# A nanobody against a DUF4174 protein, mutation by mutation

An aspartate in a target loop, its negative charge right beside a leucine, was the most distinctive residue of this binding site. The target was a DUF4174 domain-containing protein from the Chryseobacterium group, and the binder was a 120-residue nanobody with the usual three binding loops, CDR1 to CDR3. All effects on binding described here were estimated from modeled structures, and none was tested experimentally.

Target sequence: MILIFGSSKISAQKVYYTKFKNDADLVIYITKDKSKADLIVKKVSHNDEVKPGFWKEAKLEADAELIVFISKQNTTDIKKVYFTKFGDEVKF

Starting nanobody: QLQLVESGGGLVQPGGSLRLSCEASGFTFSIANMAWYRQAPGKQRELVAFISRYGSTNYADSVKGRFTISRDNAKNTVYLQMNSLRPEDTAIYYCAKVYPLGIVLVVNYWGKGTPVTVSS

Modelled complex:
Amino acid sequence: MILIFGSSKISAQKVYYTKFKNDADLVIYITKDKSKADLIVKKVSHNDEVKPGFWKEAKLEADAELIVFISKQNTTDIKKVYFTKFGDEVKF
Amino acid sequence: QLQLVESGGGLVQPGGSLRLSCEASGFTFSIANMAWYRQAPGKQRELVAFISRYGSTNYADSVKGRFTISRDNAKNTVYLQMNSLRPEDTAIYYCAKVYPLGIVLVVNYWGKGTPVTVSS
Repeated sequence: MILIFGSSKISAQKVYYTKFKNDADLVIYITKDKSKADLIVKKVSHNDEVKPGFWKEAKLEADAELIVFISKQNTTDIKKVYFTKFGDEVKF
Repeated sequence: QLQLVESGGGLVQPGGSLRLSCEASGFTFSIANMAWYRQAPGKQRELVAFISRYGSTNYADSVKGRFTISRDNAKNTVYLQMNSLRPEDTAIYYCAKVYPLGIVLVVNYWGKGTPVTVSS
């Protein structure tokens, strides 16, 4: 647990989807199979819903806390994300 | 493509100072979170200092008040100013491109490292 130096909690609250893999914090493959997902995330549209595993899309890269590249290829080592509609399913 | 090149390491006496530099290429530096890690002989690599894409900083307790991380987005460079150096600061220092995931800091890419020796 190396992030806890007493700073503000950093969470993936606002997400920007980049077209450039090298700029991404996280490279993901979106899966439709919840049982195969490494992360289960709920998309949210309001700031008061944002917490770990509840992603709101940022309109500007500079406003994002997490920069994500969506790969179209499901390789063995890629982080697999399932988007859920139910907050009690979130696994982050 | 992605490159992190550290420099500024060397041999210094206790109480001395060093400034490490890390030049980055192959990504948009101004939006990257950056960190310095170190690895002493026989020990695990540990986080020393973090600077967010917004310029906010965080430090390991062992270096607070002595080390300062900073960035110059125009030069694609992150720095570590190390003051009041002690023998226990002896390590290989690594620049890293990082991101937070929940409460964990994850490393995207490691630099090759620059050695620092603090000895009489």

Numbering ran sequentially along each chain, without an antibody scheme. Each mutant was built from the current lead, initially the starting nanobody, and compared with it.

## CDR3 and the target's Asp25 loop

The first mutant changed Tyr99 to Lys and Ile103 to Trp, both in CDR3. Tyr99 had rested against the target's Asp25, Leu26 and Leu66, while Ile103 had only grazed target Leu3, Ile4, Lys9 and Ile10. With these mutations, predicted binding came out far weaker than for the current lead. The mutant could not be placed reliably on the target, and this pair alone could not show which mutation was responsible.

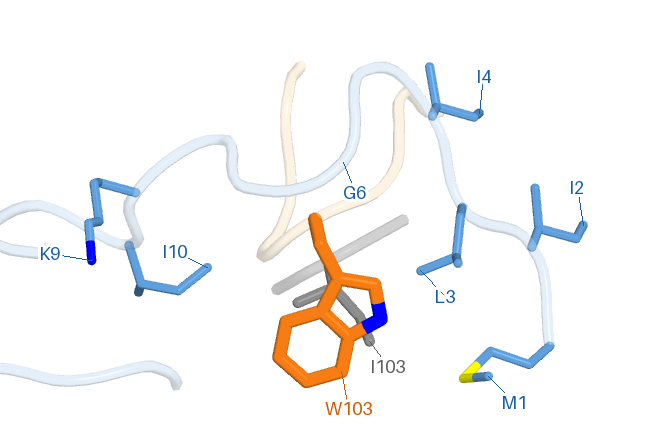
Ile103 to Trp, with the old side chain in gray, the new one in orange, and target residues including Leu3, Ile4, Lys9 and Ile10 in blue. Only one of the repeated predictions is pictured each time, with dashes for its possible hydrogen bonds; some don't hold up in repeat predictions, and the text doesn't count them.

Next came Tyr99 to Lys alone, replacing the ring that lay against target Asp25, Leu26 and Leu66. Carrying this mutation, the nanobody was predicted to bind far worse, again with no dependable pose. Lysine was thus enough to cause a large loss, probably because a flexible, charged chain could not cover the leucines as a ring did, even with an aspartate nearby.

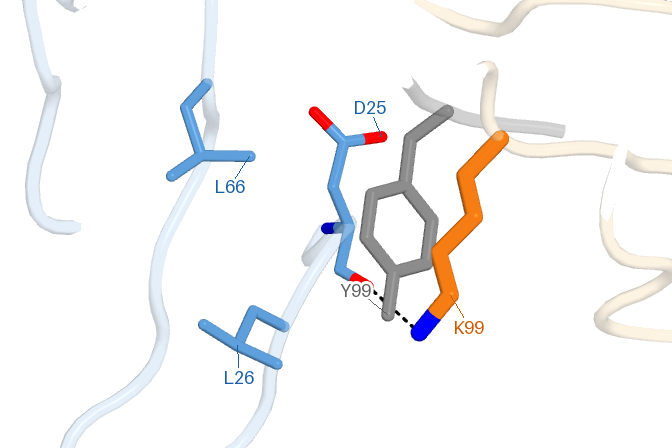
Tyr99 to Lys beside target Asp25, Leu26 and Leu66.

Nearby in CDR3, Lys97 to Arg replaced a residue that hydrogen-bonded to the backbone of target Ala24. Our model estimated that this boosted binding, and the mutant became the current lead. Arg97 bonded to the backbone of target Asn22, Asp23 and Ala24 and formed a salt bridge with Asp25. Arginine's broad guanidinium group donates hydrogen bonds in several directions, which likely suited this acidic loop. Elsewhere, the backbones of binder Pro100 and Gly102 gained bonds to target Gln13, while Phe27 eased away from target Asn22.

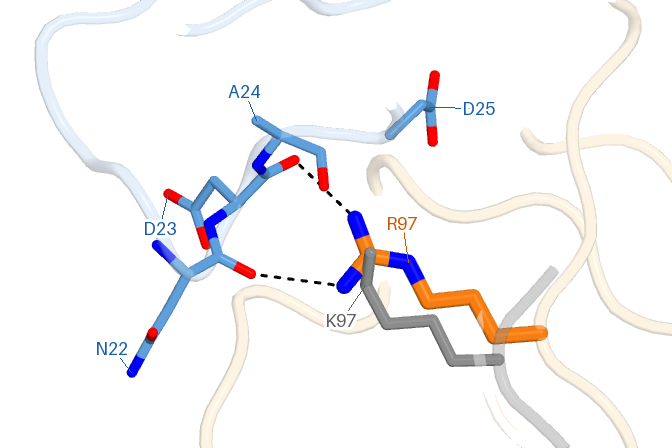
Lys97 to Arg beside target Asn22, Asp23, Ala24 and Asp25.

The following mutant combined Phe27 to Trp in CDR1 with Arg97 back to Lys. Phe27 had brushed target Asn22 and Asp23, and Arg97 had held the loop from Asn22 to Asp25. The thing to know about this pair was that it weakened the modeled interaction. Trp27 only skimmed Asn22, Lys97 scarcely reached Ala24 and Asp25, and the bonds to target Gln13 disappeared. Losing the arginine was a plausible explanation, and the larger ring did not make up for it.

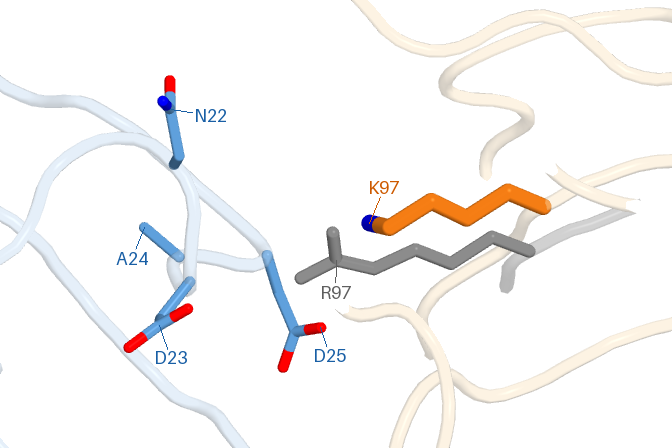
Arg97 to Lys, with target residues Asn22 through Asp25.

Arg97 to Lys was then paired with Pro100 to Asn, changing both the partner of target Asp25 and a residue whose backbone bonded to target Gln13. After these mutations, the nanobody was expected to bind more loosely. Lys97 kept only the bond to Ala24, and Asn100 lost Gln13 and lightly touched target Leu66. This again pointed to the arginine, leaving the effect of Asn100 unresolved.

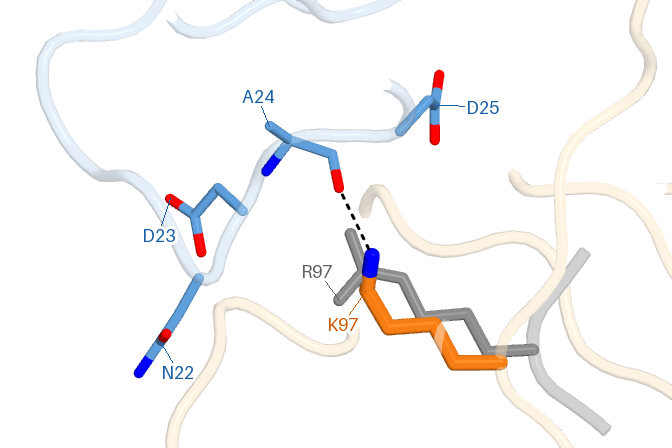
Arg97 to Lys next to the target's Asn22, Asp23, Ala24 and Asp25.

## CDR1, CDR2 and the target helix around Glu61

Ile31 to Thr in CDR1 came with Val107 to Gly in CDR3. Ile31 had nestled against target Asp23, Glu61 and Ile67, whereas Val107 had no lasting contact. Predicted engagement of the target by this mutant waned. Thr31 touched Glu61 and hydrogen-bonded to it but gave up Asp23 and Ile67. The new bond may not have repaid the lost packing, or glycine may have made CDR3 too flexible.

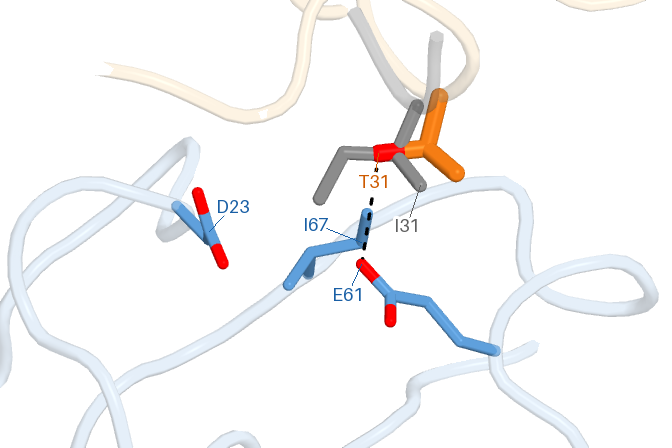
Ile31 to Thr among target Asp23, Glu61 and Ile67.

Another mutant changed Phe27 to His and, in CDR2, Tyr54 to Val. Phe27 had lain at the edge of target Asn22 and Asp23, and Tyr54 had hydrogen-bonded to the backbone of target Ala62 and Ala64. With both mutations, computed binding came out weaker than for the current lead. His27 made no steady contact, Val54 only grazed Ala62, and binder Gly26 and Thr28 lost their bonds to target Asn22 and Asp23. Either the missing tyrosine hydroxyl or a disturbed CDR1 could have been responsible.

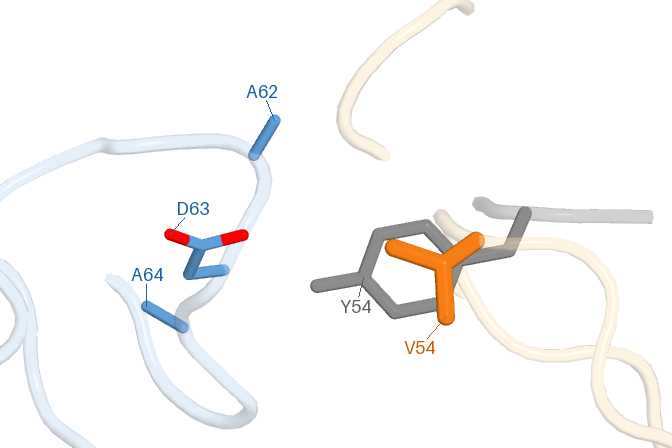
Tyr54 to Val near target Ala62, Asp63 and Ala64.

## The middle of CDR3 and the interface rim

Pro100 to Trp and Ile103 to Asp were made together. Pro100 had bonded through its backbone to target Gln13, and Ile103 in this lead lay against target Ile4 and Ile10. Carrying the pair, the nanobody was predicted to bind better, and both mutations joined Arg97 in the current lead. Trp100 kept the Gln13 bond, while Asp103 had no stable partner. Binder Asn108 traded its bond to target Asp25 for packing, and Tyr54 lost its bond to target Ala64. These contacts did not explain the gain, and neither mutation could be credited alone.

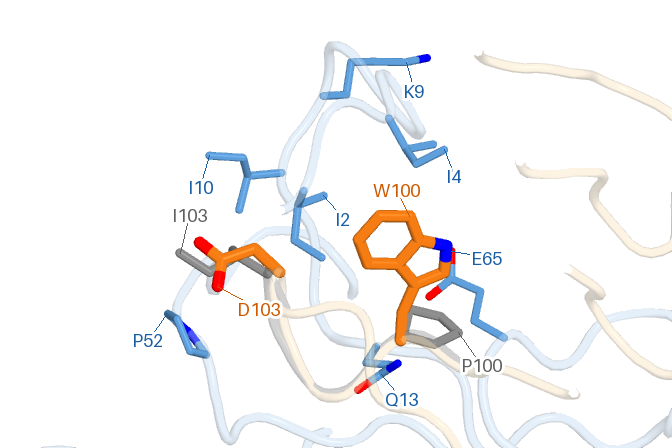
Pro100 to Trp and Ile103 to Asp, with target residues including Ile4, Lys9, Ile10 and Gln13.

Thr57 to Ile altered a CDR2 residue with no regular target contact. Our model estimated that it left binding about the same, so it was not kept. Ile57 also stayed clear of the target, which probably explained the result, although binder Arg53 exchanged a bond to target Glu61 for a salt bridge with Asp25.

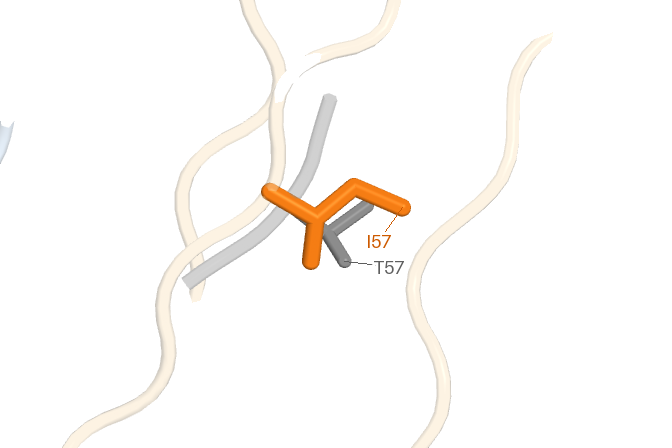
Thr57 to Ile, with no target residue close enough to draw.

Thr57 to Ile was then combined with Val106 to Asn in CDR3, where the old residue likewise had no steady contact. In the model, this pair left the interaction essentially alone, and the current lead stood. Neither new side chain engaged the target, suggesting that these positions tolerated a change in polarity.

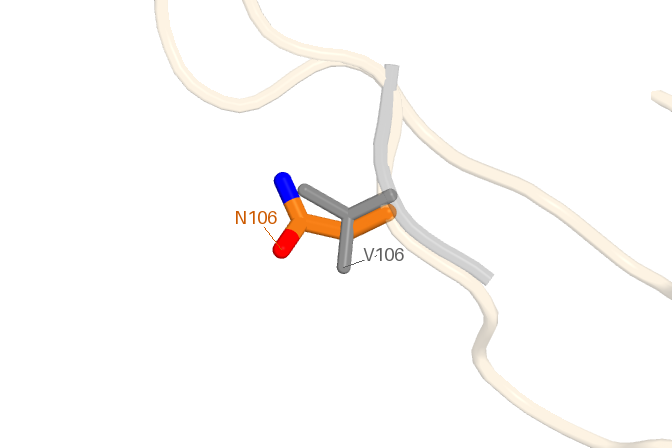
Val106 to Asn, with no target residue near enough to show.

Thr28 to Asn in CDR1 was tried with Phe50 to Arg in CDR2. Thr28 had bonded to target Asp23 through both backbone and side chain, while Phe50 had no consistent partner. After these mutations, the nanobody was expected to bind much as before, and neither was retained. Asn28 kept only the backbone bond, and Arg50 found no partner. The pose shifted and binder Leu2 met target Asn22, perhaps offsetting the lost bond.

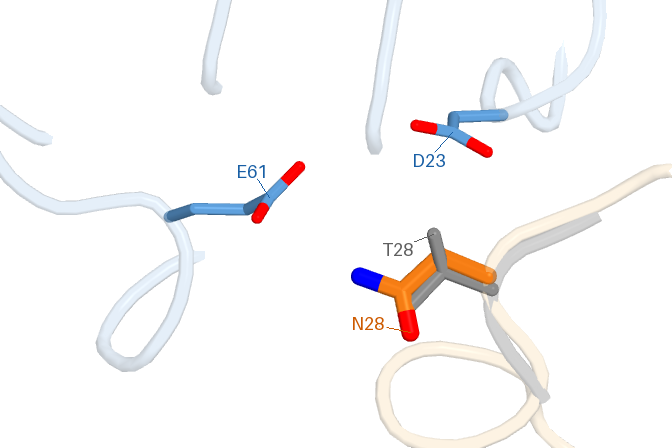
Thr28 to Asn near target Asp23 and Glu61.

Phe27 to Tyr was paired with Tyr54 to Val. Phe27 had still only brushed target Asn22 and Asp23, and Tyr54 had bonded to the backbone of target Ala62. Modeled engagement of the target by this mutant declined. Tyr27 settled against Asn22, but Val54 lost touch with the target. Both Val54 mutants had now fallen behind, suggesting that tyrosine's reach and hydroxyl mattered, though position 27 had changed each time too.

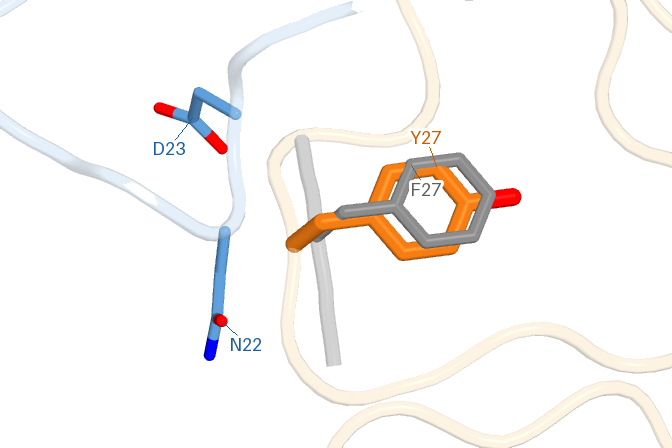
Phe27 to Tyr beside target Asn22 and Asp23.

## Along CDR3, from the target's leucines to its N-terminus

Tyr99 to Asp replaced the ring that, in this lead, lay against target Asp25 and Leu66. With this mutation, predicted binding came out far weaker, and no trustworthy pose emerged. Aspartate probably both removed nonpolar packing and brought a like charge close to Asp25.

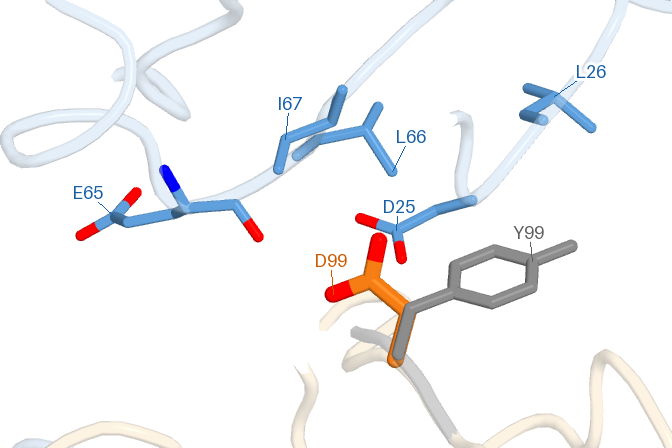
Tyr99 to Asp, laid onto the earlier design's pose, with target residues including Asp25, Leu26 and Leu66.

Arg97 to Phe replaced the side chain that bonded to the target's backbone from Asn22 to Ala24 and paired with Asp25. Carrying it, the nanobody was computed to bind far worse. Phe97 barely reached Ala24 and Asp25, and binder Gly26 lost its bond to target Asn22. The likely reason was that a phenyl ring offered this polar loop neither charge nor hydrogen-bond donors.

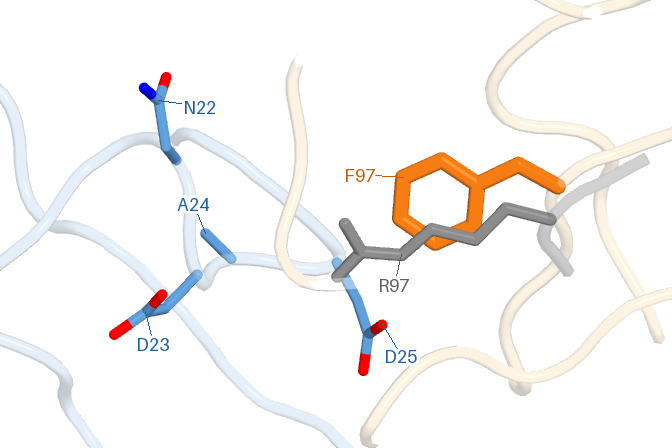
Arg97 to Phe beside target Asn22 through Asp25.

Tyr99 to Phe removed only the hydroxyl from the ring touching target Asp25 and Leu66. Our model estimated that this did not appreciably change binding, so tyrosine stayed. Phe99 lay against target Asp25, Leu26 and Leu66. Set beside the lysine and aspartate mutants, this implied that the uncharged ring mattered and the hydroxyl was dispensable.

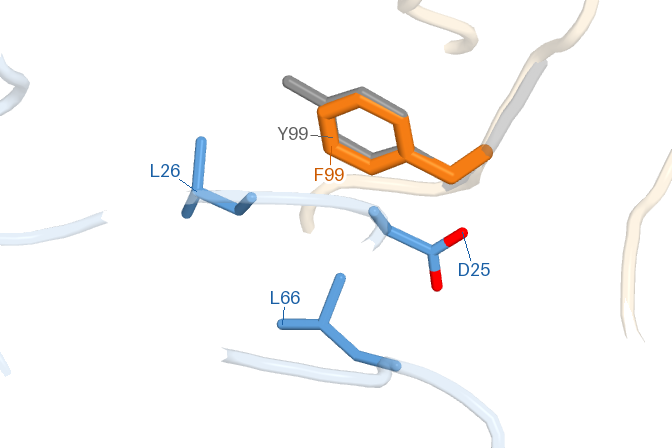
Tyr99 to Phe beside target Asp25, Leu26 and Leu66.

Thr57 to Ile returned alongside Leu105 to Phe in CDR3. Thr57 had no steady contact, and Leu105 had just grazed target Ile2. The thing to know about this pair was that it strengthened the predicted interaction, and both mutations were kept. Ile57 remained uninvolved, while Phe105 packed against target Met1. Binder Leu2 and Trp100 gained packing on target Asn22 and Phe5, respectively, although Arg97 lost its bond to Ala24. Since Ile57 alone had been neutral, the gain probably came from Phe105, whose ring could suit methionine's nonpolar side chain.

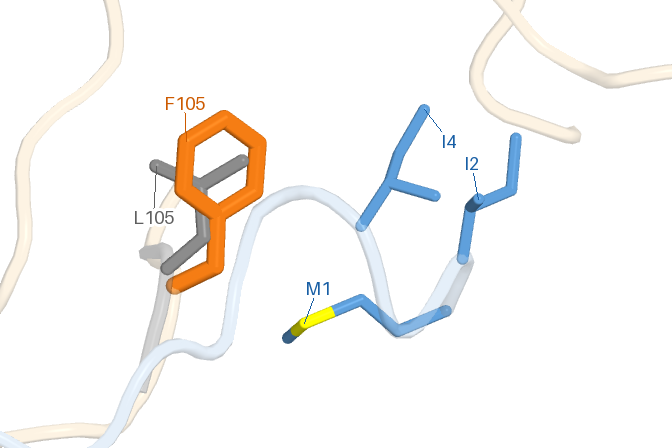
Leu105 to Phe near target Met1, Ile2 and Ile4.

## The whole interface

The best design carried Thr57 to Ile, Lys97 to Arg, Pro100 to Trp, Ile103 to Asp and Leu105 to Phe. It was predicted to bind far better than the starting nanobody, with moderate confidence in its modeled interface.

Final nanobody: QLQLVESGGGLVQPGGSLRLSCEASGFTFSIANMAWYRQAPGKQRELVAFISRYGSINYADSVKGRFTISRDNAKNTVYLQMNSLRPEDTAIYYCARVYWLGDVFVVNYWGKGTPVTVSS

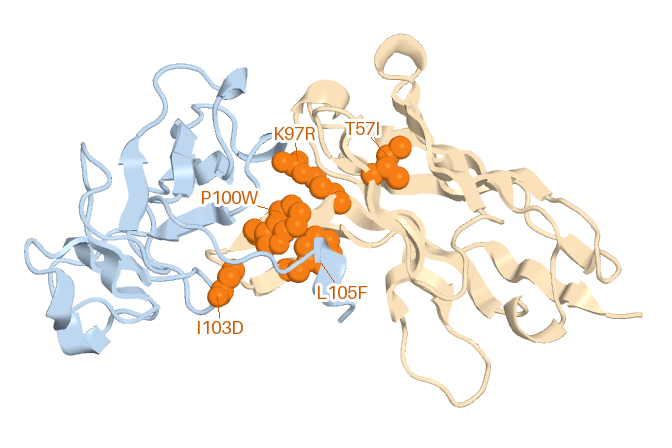
The final complex, with the target in pale blue, the binder in pale orange, and side chains that differ from the start as orange spheres.

The predictions most clearly favored two binder features around target Asp25: arginine at 97, to pair with the charge and bond to the loop's backbone, and tyrosine or phenylalanine at 99, to cover the neighboring leucines. They also favored phenylalanine at 105 against target Met1, and Trp100 with Asp103 as a pair. Support for keeping the nonpolar Ile31 and hydrogen-bonding Tyr54 came only from double mutants, while binder positions 28, 50, 57 and 106 tolerated the changes tried. What the predictions argued against most strongly was a charged side chain at 99 or a nonpolar ring at 97.